# Substitutions at the interface between a nanobody and a Pseudomonas WYL domain-containing protein

The target sequence came from a Pseudomonas WYL domain-containing protein: MELIADVHPQIATLLRETPLSHQQDLSDLPSEDWKRLHAKVPLDRETLWWIFGLNDNIRVHAPQVWVDEIRQRLRSMQAFYLEACPA

The starting binder was a nanobody (VHH) of 120 residues: QVQLQESGGGLVQPGGSLRLSCTASESSAIIFAMGWYRQISGKERELVARIRFPGSPADYSDSVKGRFTITRDNTKNTVYLQMNSLKRGDTAVYYCNAALLYDNEAQNIWGQGTQVTVSS

Predicted structure:
């Protein structure tokens, strides 16, 4: 499964030293210092939990099933903490 | 702060076995990789074994393949190095290393070192 995501520069530094797989690529993004990550990773719950642990240091673009799950969880969390406006 | 708690090591005869362990002190740290490097007297520090937390397989130096096995505890930030068929050439200080994210800060952390002595 190919992970496509943008990562904070500090995460990119760790990934250069310890790639997620042999088939990892990190490339520049226009007008920001974040990096575009392409890497083959297992499609499993442990890897997704690891991604959740990176919190706002990662923005996932693919696979779509993970994007959808992240969105679902964010909607649930938003409902817990953000007040509705306007009432 | 994250610290690495190392244990194991000691004096063993050739052919013997030892098991090292290393635990990152903060269970909420997001580990990228953990493992061991060693420094043989008079030489530069070298990778021995490393395991990635997302992903597999473990990395081993050629000099230890088939004799050493690194494993992780899936419920903790702990790794173990089983060292079998030890040779005098394995005598070194073994340093745990972890690449991790903790408190929103990327860190590369080293343990204090554990002496392994193989003597006859």
């Amino acid at each position: 499964m190919e992970l496509i995501a943008d990562v904070h520069p500090q995460i990119a530094t760790l990934l250069r030293e310890t790639p997620l797989s042999h088939q990892q690529d990190l490339s520049d993004l226009p007008s920001e210092d974040w990096k575009r990550l392409h890497a083959k990773v297992p499609l499993d719950r442990e890897t997704l939990w690891w991604i959740f642990g990176l919190n706002d240091n990662i923005r996932v673009h693919a696979p779509q099933v993970w994007v959808d799950e992240i969105r679902q969880r964010l909607r649930s969390m938003q409902a817990f903490y953000l007040e509705a406006c306007p009432a | 702060q994250v610290q690495l708690q190392e244990s194991g090591g000691g004096l063993v005869q050739p052919g013997g076995s030892l098991r090292l362990s290393c635990t990152a002190s903060e269970s909420s740290a997001i580990i990228f990789a953990m493992g061991w490097y060693r420094q043989i007297s008079g030489k530069e520090r070298e990778l021995v074994a490393r395991i990635r937390f997302p992903g597999s397989p473990a990395d081993y130096s050629d000099s230890v393949k088939g004799r050493f096995t690194i494993t992780r505890d899936n419920t903790k930030n702990t790794v173990y190095l089983q060292m079998n068929s030890l040779k005098r050439g394995d005598t070194a200080v073994y340093y745990c290393n972890a690449a991790l994210l903790y408190d929103n800060e990327a860190q590369n952390i080293w343990g204090q070192g554990t002496q392994v002595t193989v003597s006859s």

Residues were numbered sequentially along each chain, not by an antibody scheme. All structures and binding effects described here were inferred by computation, and none was measured.

The site comprised two helical stretches of the target and their neighbouring loops. Target Ile11, Leu14 and Leu15 on one helix, with Trp50 and Leu54 on the other, formed a hydrophobic surface against which Phe32 of the binder's CDR1 rested. CDR2 met target Thr18, Pro19, Thr47 and Trp50, while CDR3 lay around target Gln10, Leu14 and Asn57. Each design was made from, and compared with, the current lead, initially the starting nanobody.

## 1. I30L/A99R/N104S

The I30L/A99R/N104S variant, set against the starting nanobody, was predicted to be a weaker binder. Binder Ile30 had rested on target Trp50, Gly53 and Leu54, Ala99 had grazed target Leu14 and Thr18, and Asn104 had hydrogen-bonded to target Gln10 and Asn57. The variant could not be placed reliably, so its contacts offered no explanation.

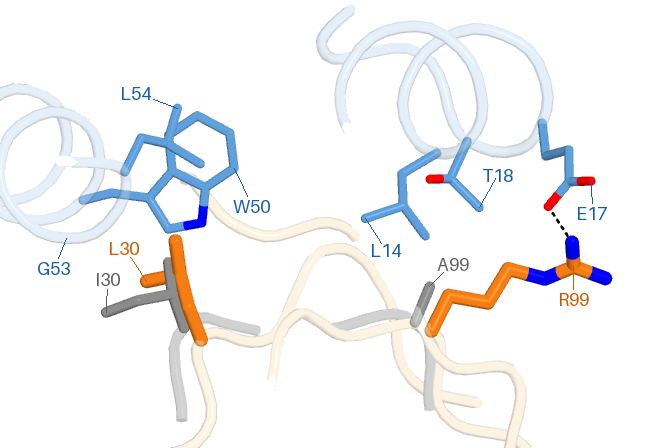
I30L and A99R near target Leu14, Thr18 and Trp50, with old side chains in gray, new ones in orange and target residues in blue. Each close-up shows one of several predicted models, with close polar atoms joined by dashes; the text goes by what most predictions agree on, which may be fewer bonds.

## 2. A33Y/F53L/N108S

When A33Y/F53L/N108S was put into the binder, predicted affinity fell sharply. Of the replaced residues, only Ala33 in CDR1 had made steady contact, against target Thr18. A tyrosine ring may have been too large for that space, although no dependable structure emerged to support this.

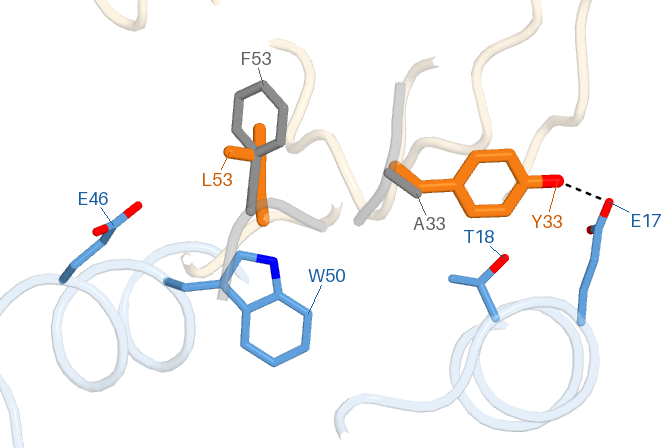
A33Y and F53L with target Glu17, Thr18, Glu46 and Trp50.

## 3. F53K/P54L/G55H

For the F53K/P54L/G55H variant, modelled binding deteriorated. Within this CDR2 segment, Pro54 had lain against target Thr47 and Trp50, and Gly55 had brushed target Leu20. The new binding geometry was uncertain. Proline restricts a backbone and glycine permits unusual turns, so replacing both may have reshaped the loop.

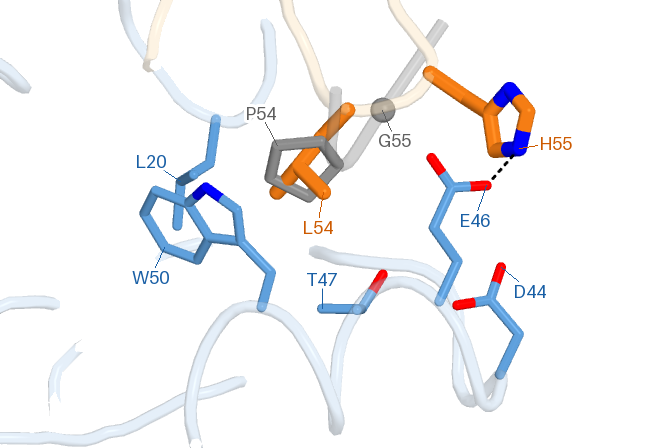
P54L and G55H with target Leu20, Thr47 and Trp50.

## 4. F32S/R52M

F32S/R52M in the binder greatly weakened predicted binding. Phe32 had contacted five hydrophobic target residues, while Arg52 in CDR2 had leaned on target Thr18 and hydrogen-bonded to the backbone of target Pro19. No reliable complex resulted. A small, polar serine would plausibly leave the hydrophobic surface uncovered, but its effect was not separated from that of R52M.

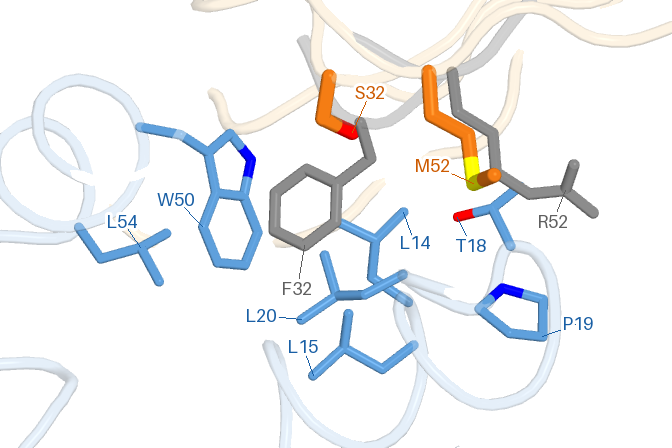
F32S and R52M with target Leu14, Thr18, Pro19 and Trp50.

## 5. I30S/L100M/A106P

Introduced into the current lead, I30S/L100M/A106P produced a large loss in computed binding. The variant had no well-defined placement, leaving only the old contacts as a guide. Serine probably could not replace the nonpolar packing of binder Ile30 on target Trp50 and Leu54. In CDR3, proline, which lacks an amide hydrogen, may have broken the backbone hydrogen bond from Ala106 to target Gln10.

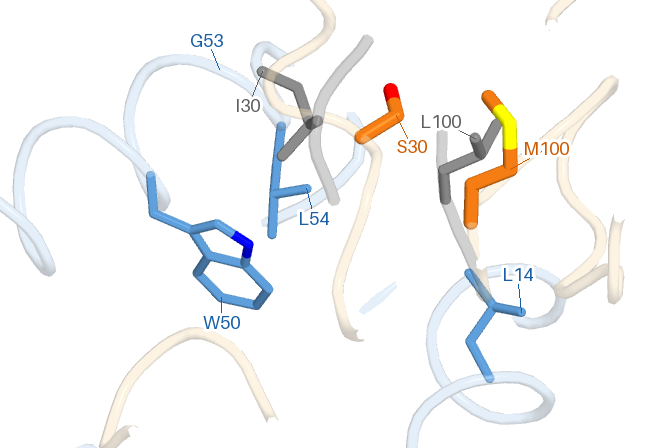
I30S and L100M laid onto the earlier design's pose, with target Leu14, Trp50 and Leu54.

## 6. F32G/P54S/N108A

The F32G/P54S/N108A variant was predicted to be a much weaker binder than the current lead. It removed the rings of binder Phe32 and Pro54, both previously against target Trp50, whereas Asn108 had no steady partner. Lost hydrophobic packing was a reasonable inference, though the complex could not be modelled with confidence.

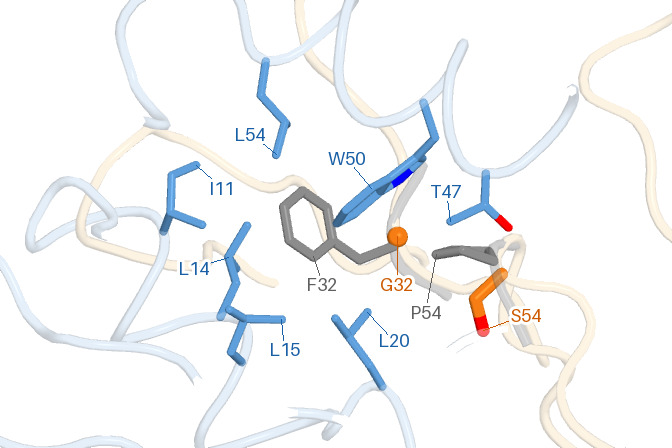
F32G and P54S superimposed on the earlier design's pose, with target Leu14, Thr47 and Trp50.

## 7. P54Y/E105Q/Q107M

With P54Y/E105Q/Q107M in the binder, expected affinity dropped steeply. Binder Glu105 and Gln107 had only skimmed target Gln10 and Leu14, respectively, while Pro54 had fitted against target Thr47 and Trp50. Tyrosine may have suited that position poorly, but without a trustworthy structure the cause remained open.

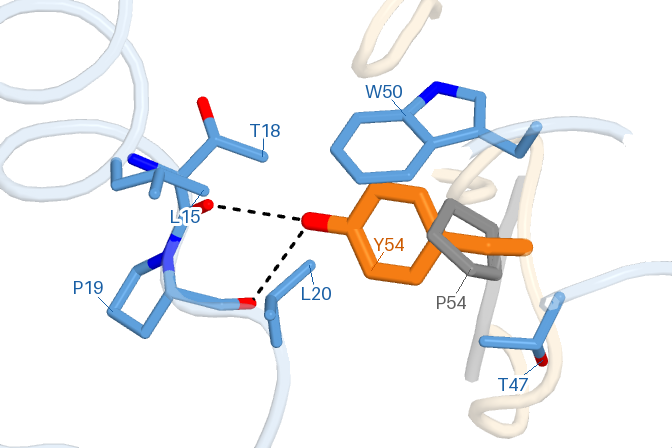
P54Y with target Leu20, Thr47 and Trp50.

## 8. P57E/A99W/N104L

For the P57E/A99W/N104L variant, predicted binding improved greatly. In CDR3, where Ala99 had scarcely reached the target, Trp99 spread across target Leu14, Glu17 and Thr18. Binder Leu104 gave up the asparagine's hydrogen bonds and settled against target His8 and Asn57. In CDR2, Glu57 reached target Ser21, where proline had made no steady contact. Binder Leu101 also shifted from target Leu54 to Leu14.

Broader packing along the first helix probably outweighed the lost hydrogen bonds, although no substitution was isolated. All three were carried forward in the new lead.

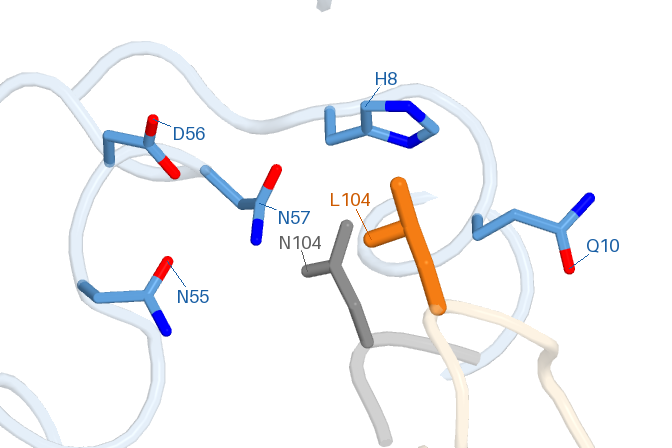
N104L with target His8, Gln10 and Asn57.

## 9. W99A/A106P

W99A/A106P weakened predicted binding relative to the new lead. Binder Ala99 retained target Thr18 but lost Leu14 and Glu17. Binder Pro106 lay against target Gln10 and Leu14 without the alanine's backbone hydrogen bond. Either change could have loosened the hold of CDR3 on this helix.

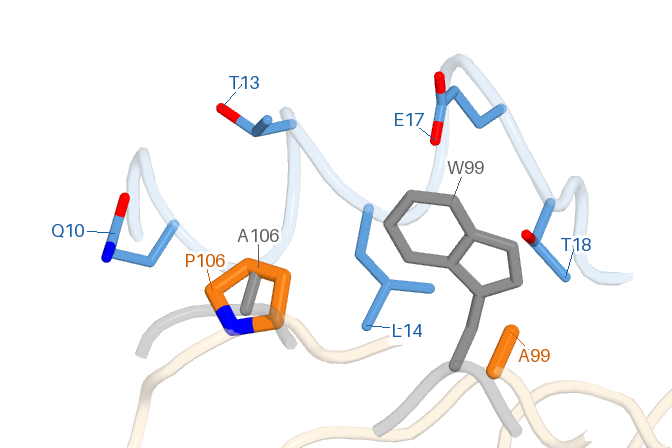
A106P and W99A with target Gln10, Leu14, Glu17 and Thr18.

## 10. P54I/W99R/L104G

Introduced into the current lead, P54I/W99R/L104G produced a loss in modelled binding. Binder Ile54 added contacts with target Leu20 and Val41, and Arg99 formed a salt bridge with target Glu17 but no longer covered Leu14. Binder Gly104 exchanged packing on target His8 and Asn57 for a backbone hydrogen bond to Gln10. The new interactions apparently did not repay the nonpolar surface removed from CDR3.

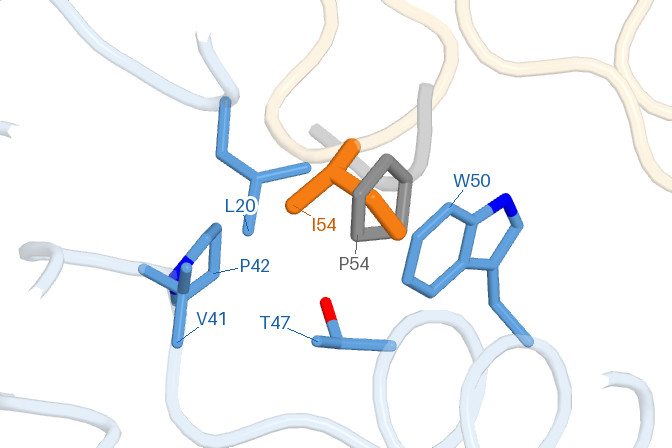
P54I with target Leu20, Val41, Thr47 and Trp50.

## 11. F32L/L101I/L104W

The F32L/L101I/L104W variant, set against the current lead, was a far weaker binder in the prediction. Binder Phe32 and Leu101 had shared target Ile11 and Leu14, and Leu104 had met target His8 and Asn57. All three positions stayed hydrophobic, yet no convincing complex was found, suggesting that shape mattered at one or more of them.

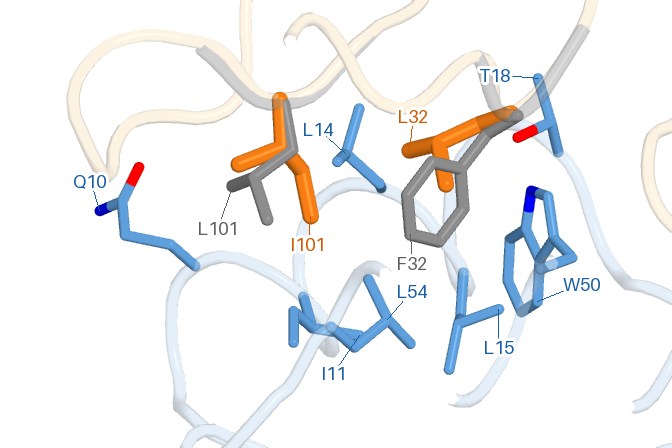
F32L and L101I laid onto the earlier design's pose, with target Ile11, Leu14 and Trp50.

## 12. A33H/P54L/W99L

When A33H/P54L/W99L was put into the binder, computed affinity fell markedly. Binder His33 hydrogen-bonded to target Thr18 and binder Leu54 added target Glu46, but Leu99 no longer reached target Thr18. In CDR1, Ile30 lost its packing and Ile31 its backbone hydrogen bond to target Trp50, while Phe32 lost target Ile11. The bulkier residue at position 33 may have displaced this loop.

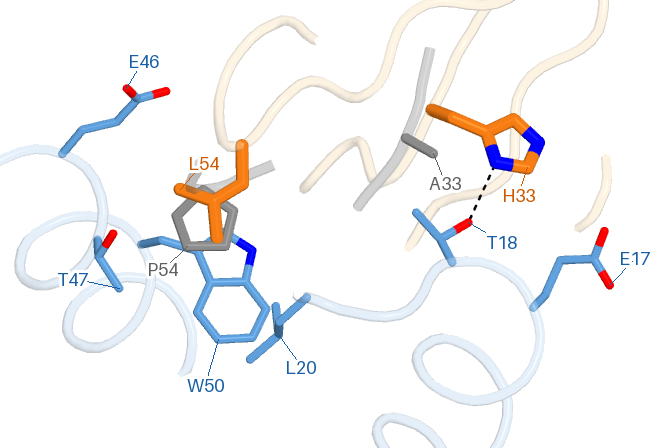
P54L and A33H with target Thr18, Glu46, Thr47 and Trp50.

## 13. F53R/Q107L

For the F53R/Q107L variant, predicted binding persisted essentially unchanged, and the current lead was kept. Unlike the marginally engaged phenylalanine, binder Arg53 lay against target Trp50, and both it and framework Arg72 formed salt bridges with target Glu46. Binder Leu107, like the glutamine, only grazed target Leu14. The salt bridges may have contributed little because pairing charges costs them favourable hydration.

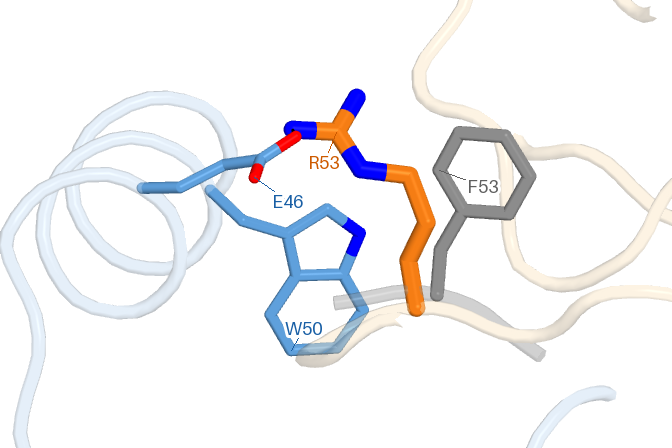
F53R with target Glu46 and Trp50.

## 14. L104T/E105N/A106F

L104T/E105N/A106F in the binder severely weakened expected binding. Thr104 lost the packing on target His8 and Asn57. Binder Phe106 kept target Leu14 but lost Thr13 and the backbone hydrogen bond to Gln10. Because binder Leu101 also left target Ile11 and Leu14, the substitutions together appeared to have lifted much of CDR3 from the helix.

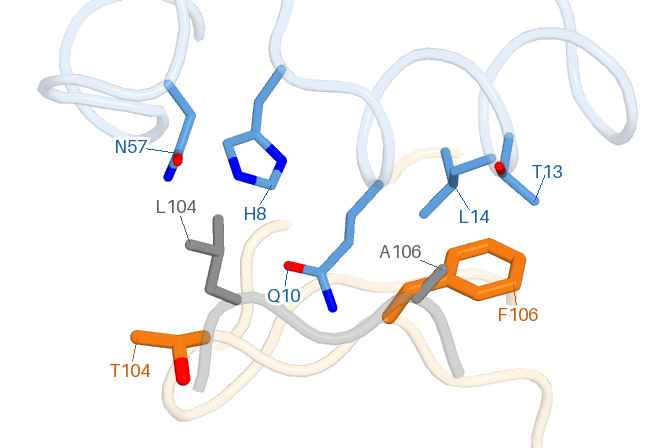
A106F and L104T with target His8, Gln10, Leu14 and Asn57.

## 15. F53R/P54I/D103N

Introduced into the current lead, F53R/P54I/D103N produced a gain in predicted binding and was carried forward. Binder Arg53 rested on target Trp50, Ile54 kept the proline's contacts with target Thr47 and Trp50, and position 103 remained without a steady partner. Since F53R had appeared in a neutral design, a better fit of isoleucine was plausible. However, P54I had also appeared in the weaker design 10, and removal of the Asp103 charge could have contributed.

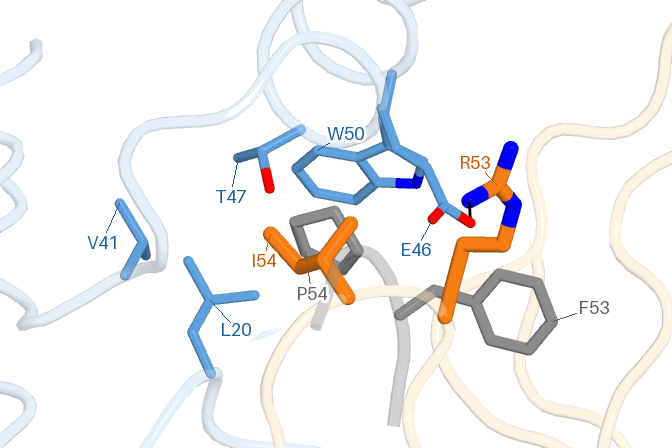
P54I and F53R with target Leu20, Glu46, Thr47 and Trp50.

## 16. I30V/A58T

The I30V/A58T variant was predicted to be a stronger binder than the current lead, and replaced it. Binder Val30 preserved the contacts with target Trp50, Gly53 and Leu54, and position 58 made no steady contact before or after, so direct contacts did not explain the gain. Elsewhere, binder Arg50 and Arg52 gained packing on target Thr18, and Glu57 on target His22, perhaps reflecting a small adjustment of CDR2.

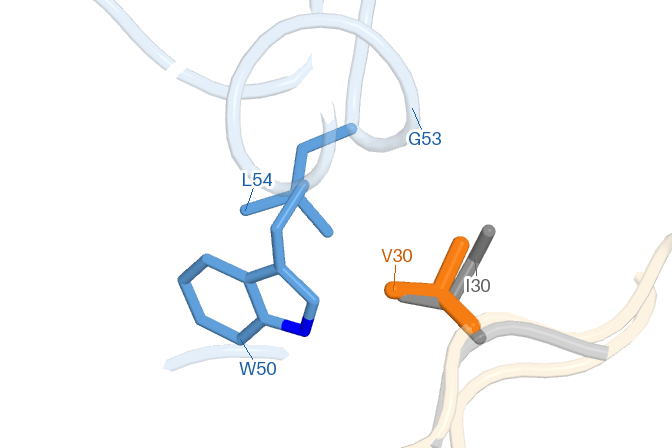
I30V with target Trp50, Gly53 and Leu54.

## 17. I54P/W99D/L104N

When I54P/W99D/L104N was put into the binder, predicted affinity fell a long way. In the current lead, Ile54 had covered target Leu20, Thr47 and Trp50, while Trp99 and Leu104 had supplied much of the CDR3 packing. The variant could not be positioned reliably. Besides the two reversions, aspartate replaced a broad ring with a negative charge near target Glu17, which may have repelled it.

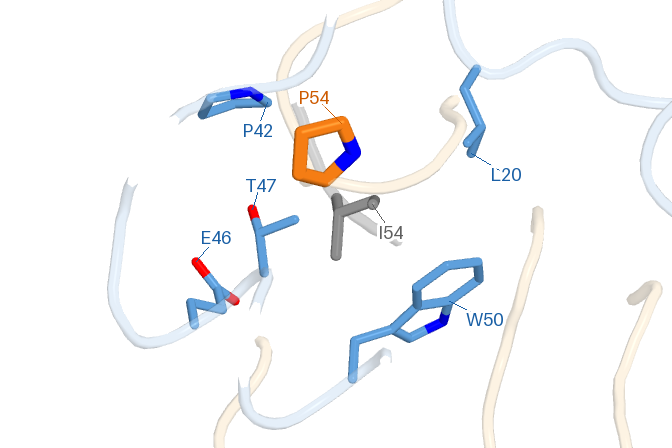
I54P superimposed on the earlier design's pose, with target Leu20, Thr47 and Trp50.

## 18. R52K/L104S

For the R52K/L104S variant, modelled binding deteriorated. Binder Lys52 preserved the hydrogen bond to the backbone of target Pro19, but neither it nor binder Arg50 still lay against target Thr18. Binder Ser104 lost target His8 and only brushed Gln10 and Asn57. Reduced packing at either position could have accounted for the decline.

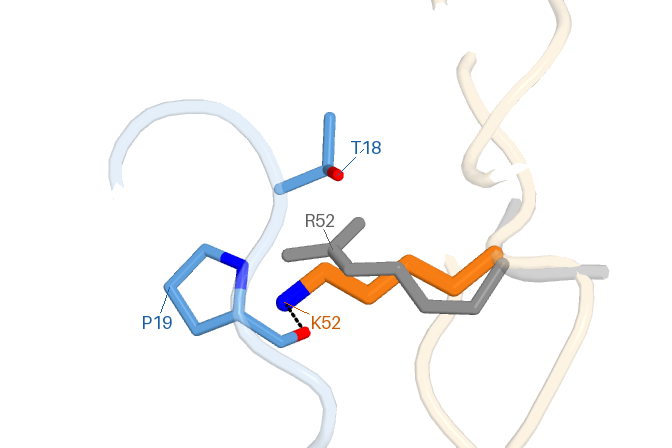
R52K with target Thr18 and Pro19.

## The final design and the preferences of the target

The best design overall was design 16, which carried I30V/F53R/P54I/P57E/A58T/A99W/D103N/N104L relative to the start. It was predicted to bind far better than the starting nanobody, and its interface was modelled with confidence.

Its sequence was: QVQLQESGGGLVQPGGSLRLSCTASESSAVIFAMGWYRQISGKERELVARIRRIGSETDYSDSVKGRFTITRDNTKNTVYLQMNSLKRGDTAVYYCNAWLLYNLEAQNIWGQGTQVTVSS

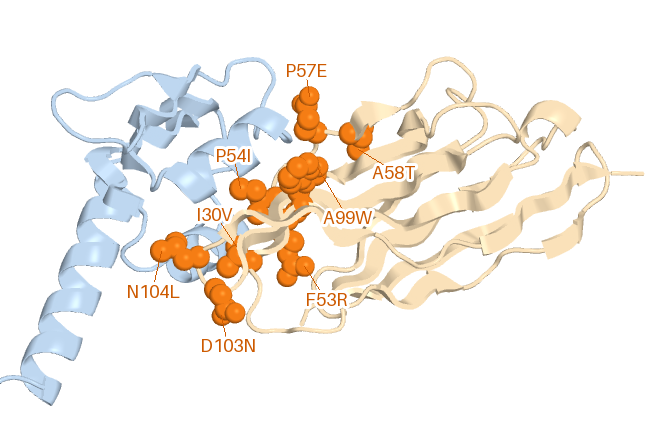
The final complex, with the target in pale blue, the binder in pale orange and side chains that differ from the start as orange spheres.

The predictions favoured a binder that covered both helices with well-fitted hydrophobic side chains. In CDR1, this meant aromatic Phe32 on the central patch, a branched valine at position 30, a small alanine at 33 and an intact backbone hydrogen bond from Ile31 to target Trp50. In CDR2, they favoured Arg52 against target Thr18 and Pro19, Ile54 against target Leu20, Thr47 and Trp50, and polar Glu57 hydrogen-bonded to target His22. In CDR3, they favoured the broad Trp99 ring over target Leu14, Glu17 and Thr18, leucines at 101 and 104, and a small Ala106 whose backbone bonded to target Gln10.

The predictions disfavoured designs that shrank binder Phe32 or Trp99, enlarged Ala33, placed proline or phenylalanine at 106, or made position 104 small or polar. Added salt bridges did not reliably improve computed binding. Because every design combined substitutions, these preferences were better supported as a pattern than at any single position.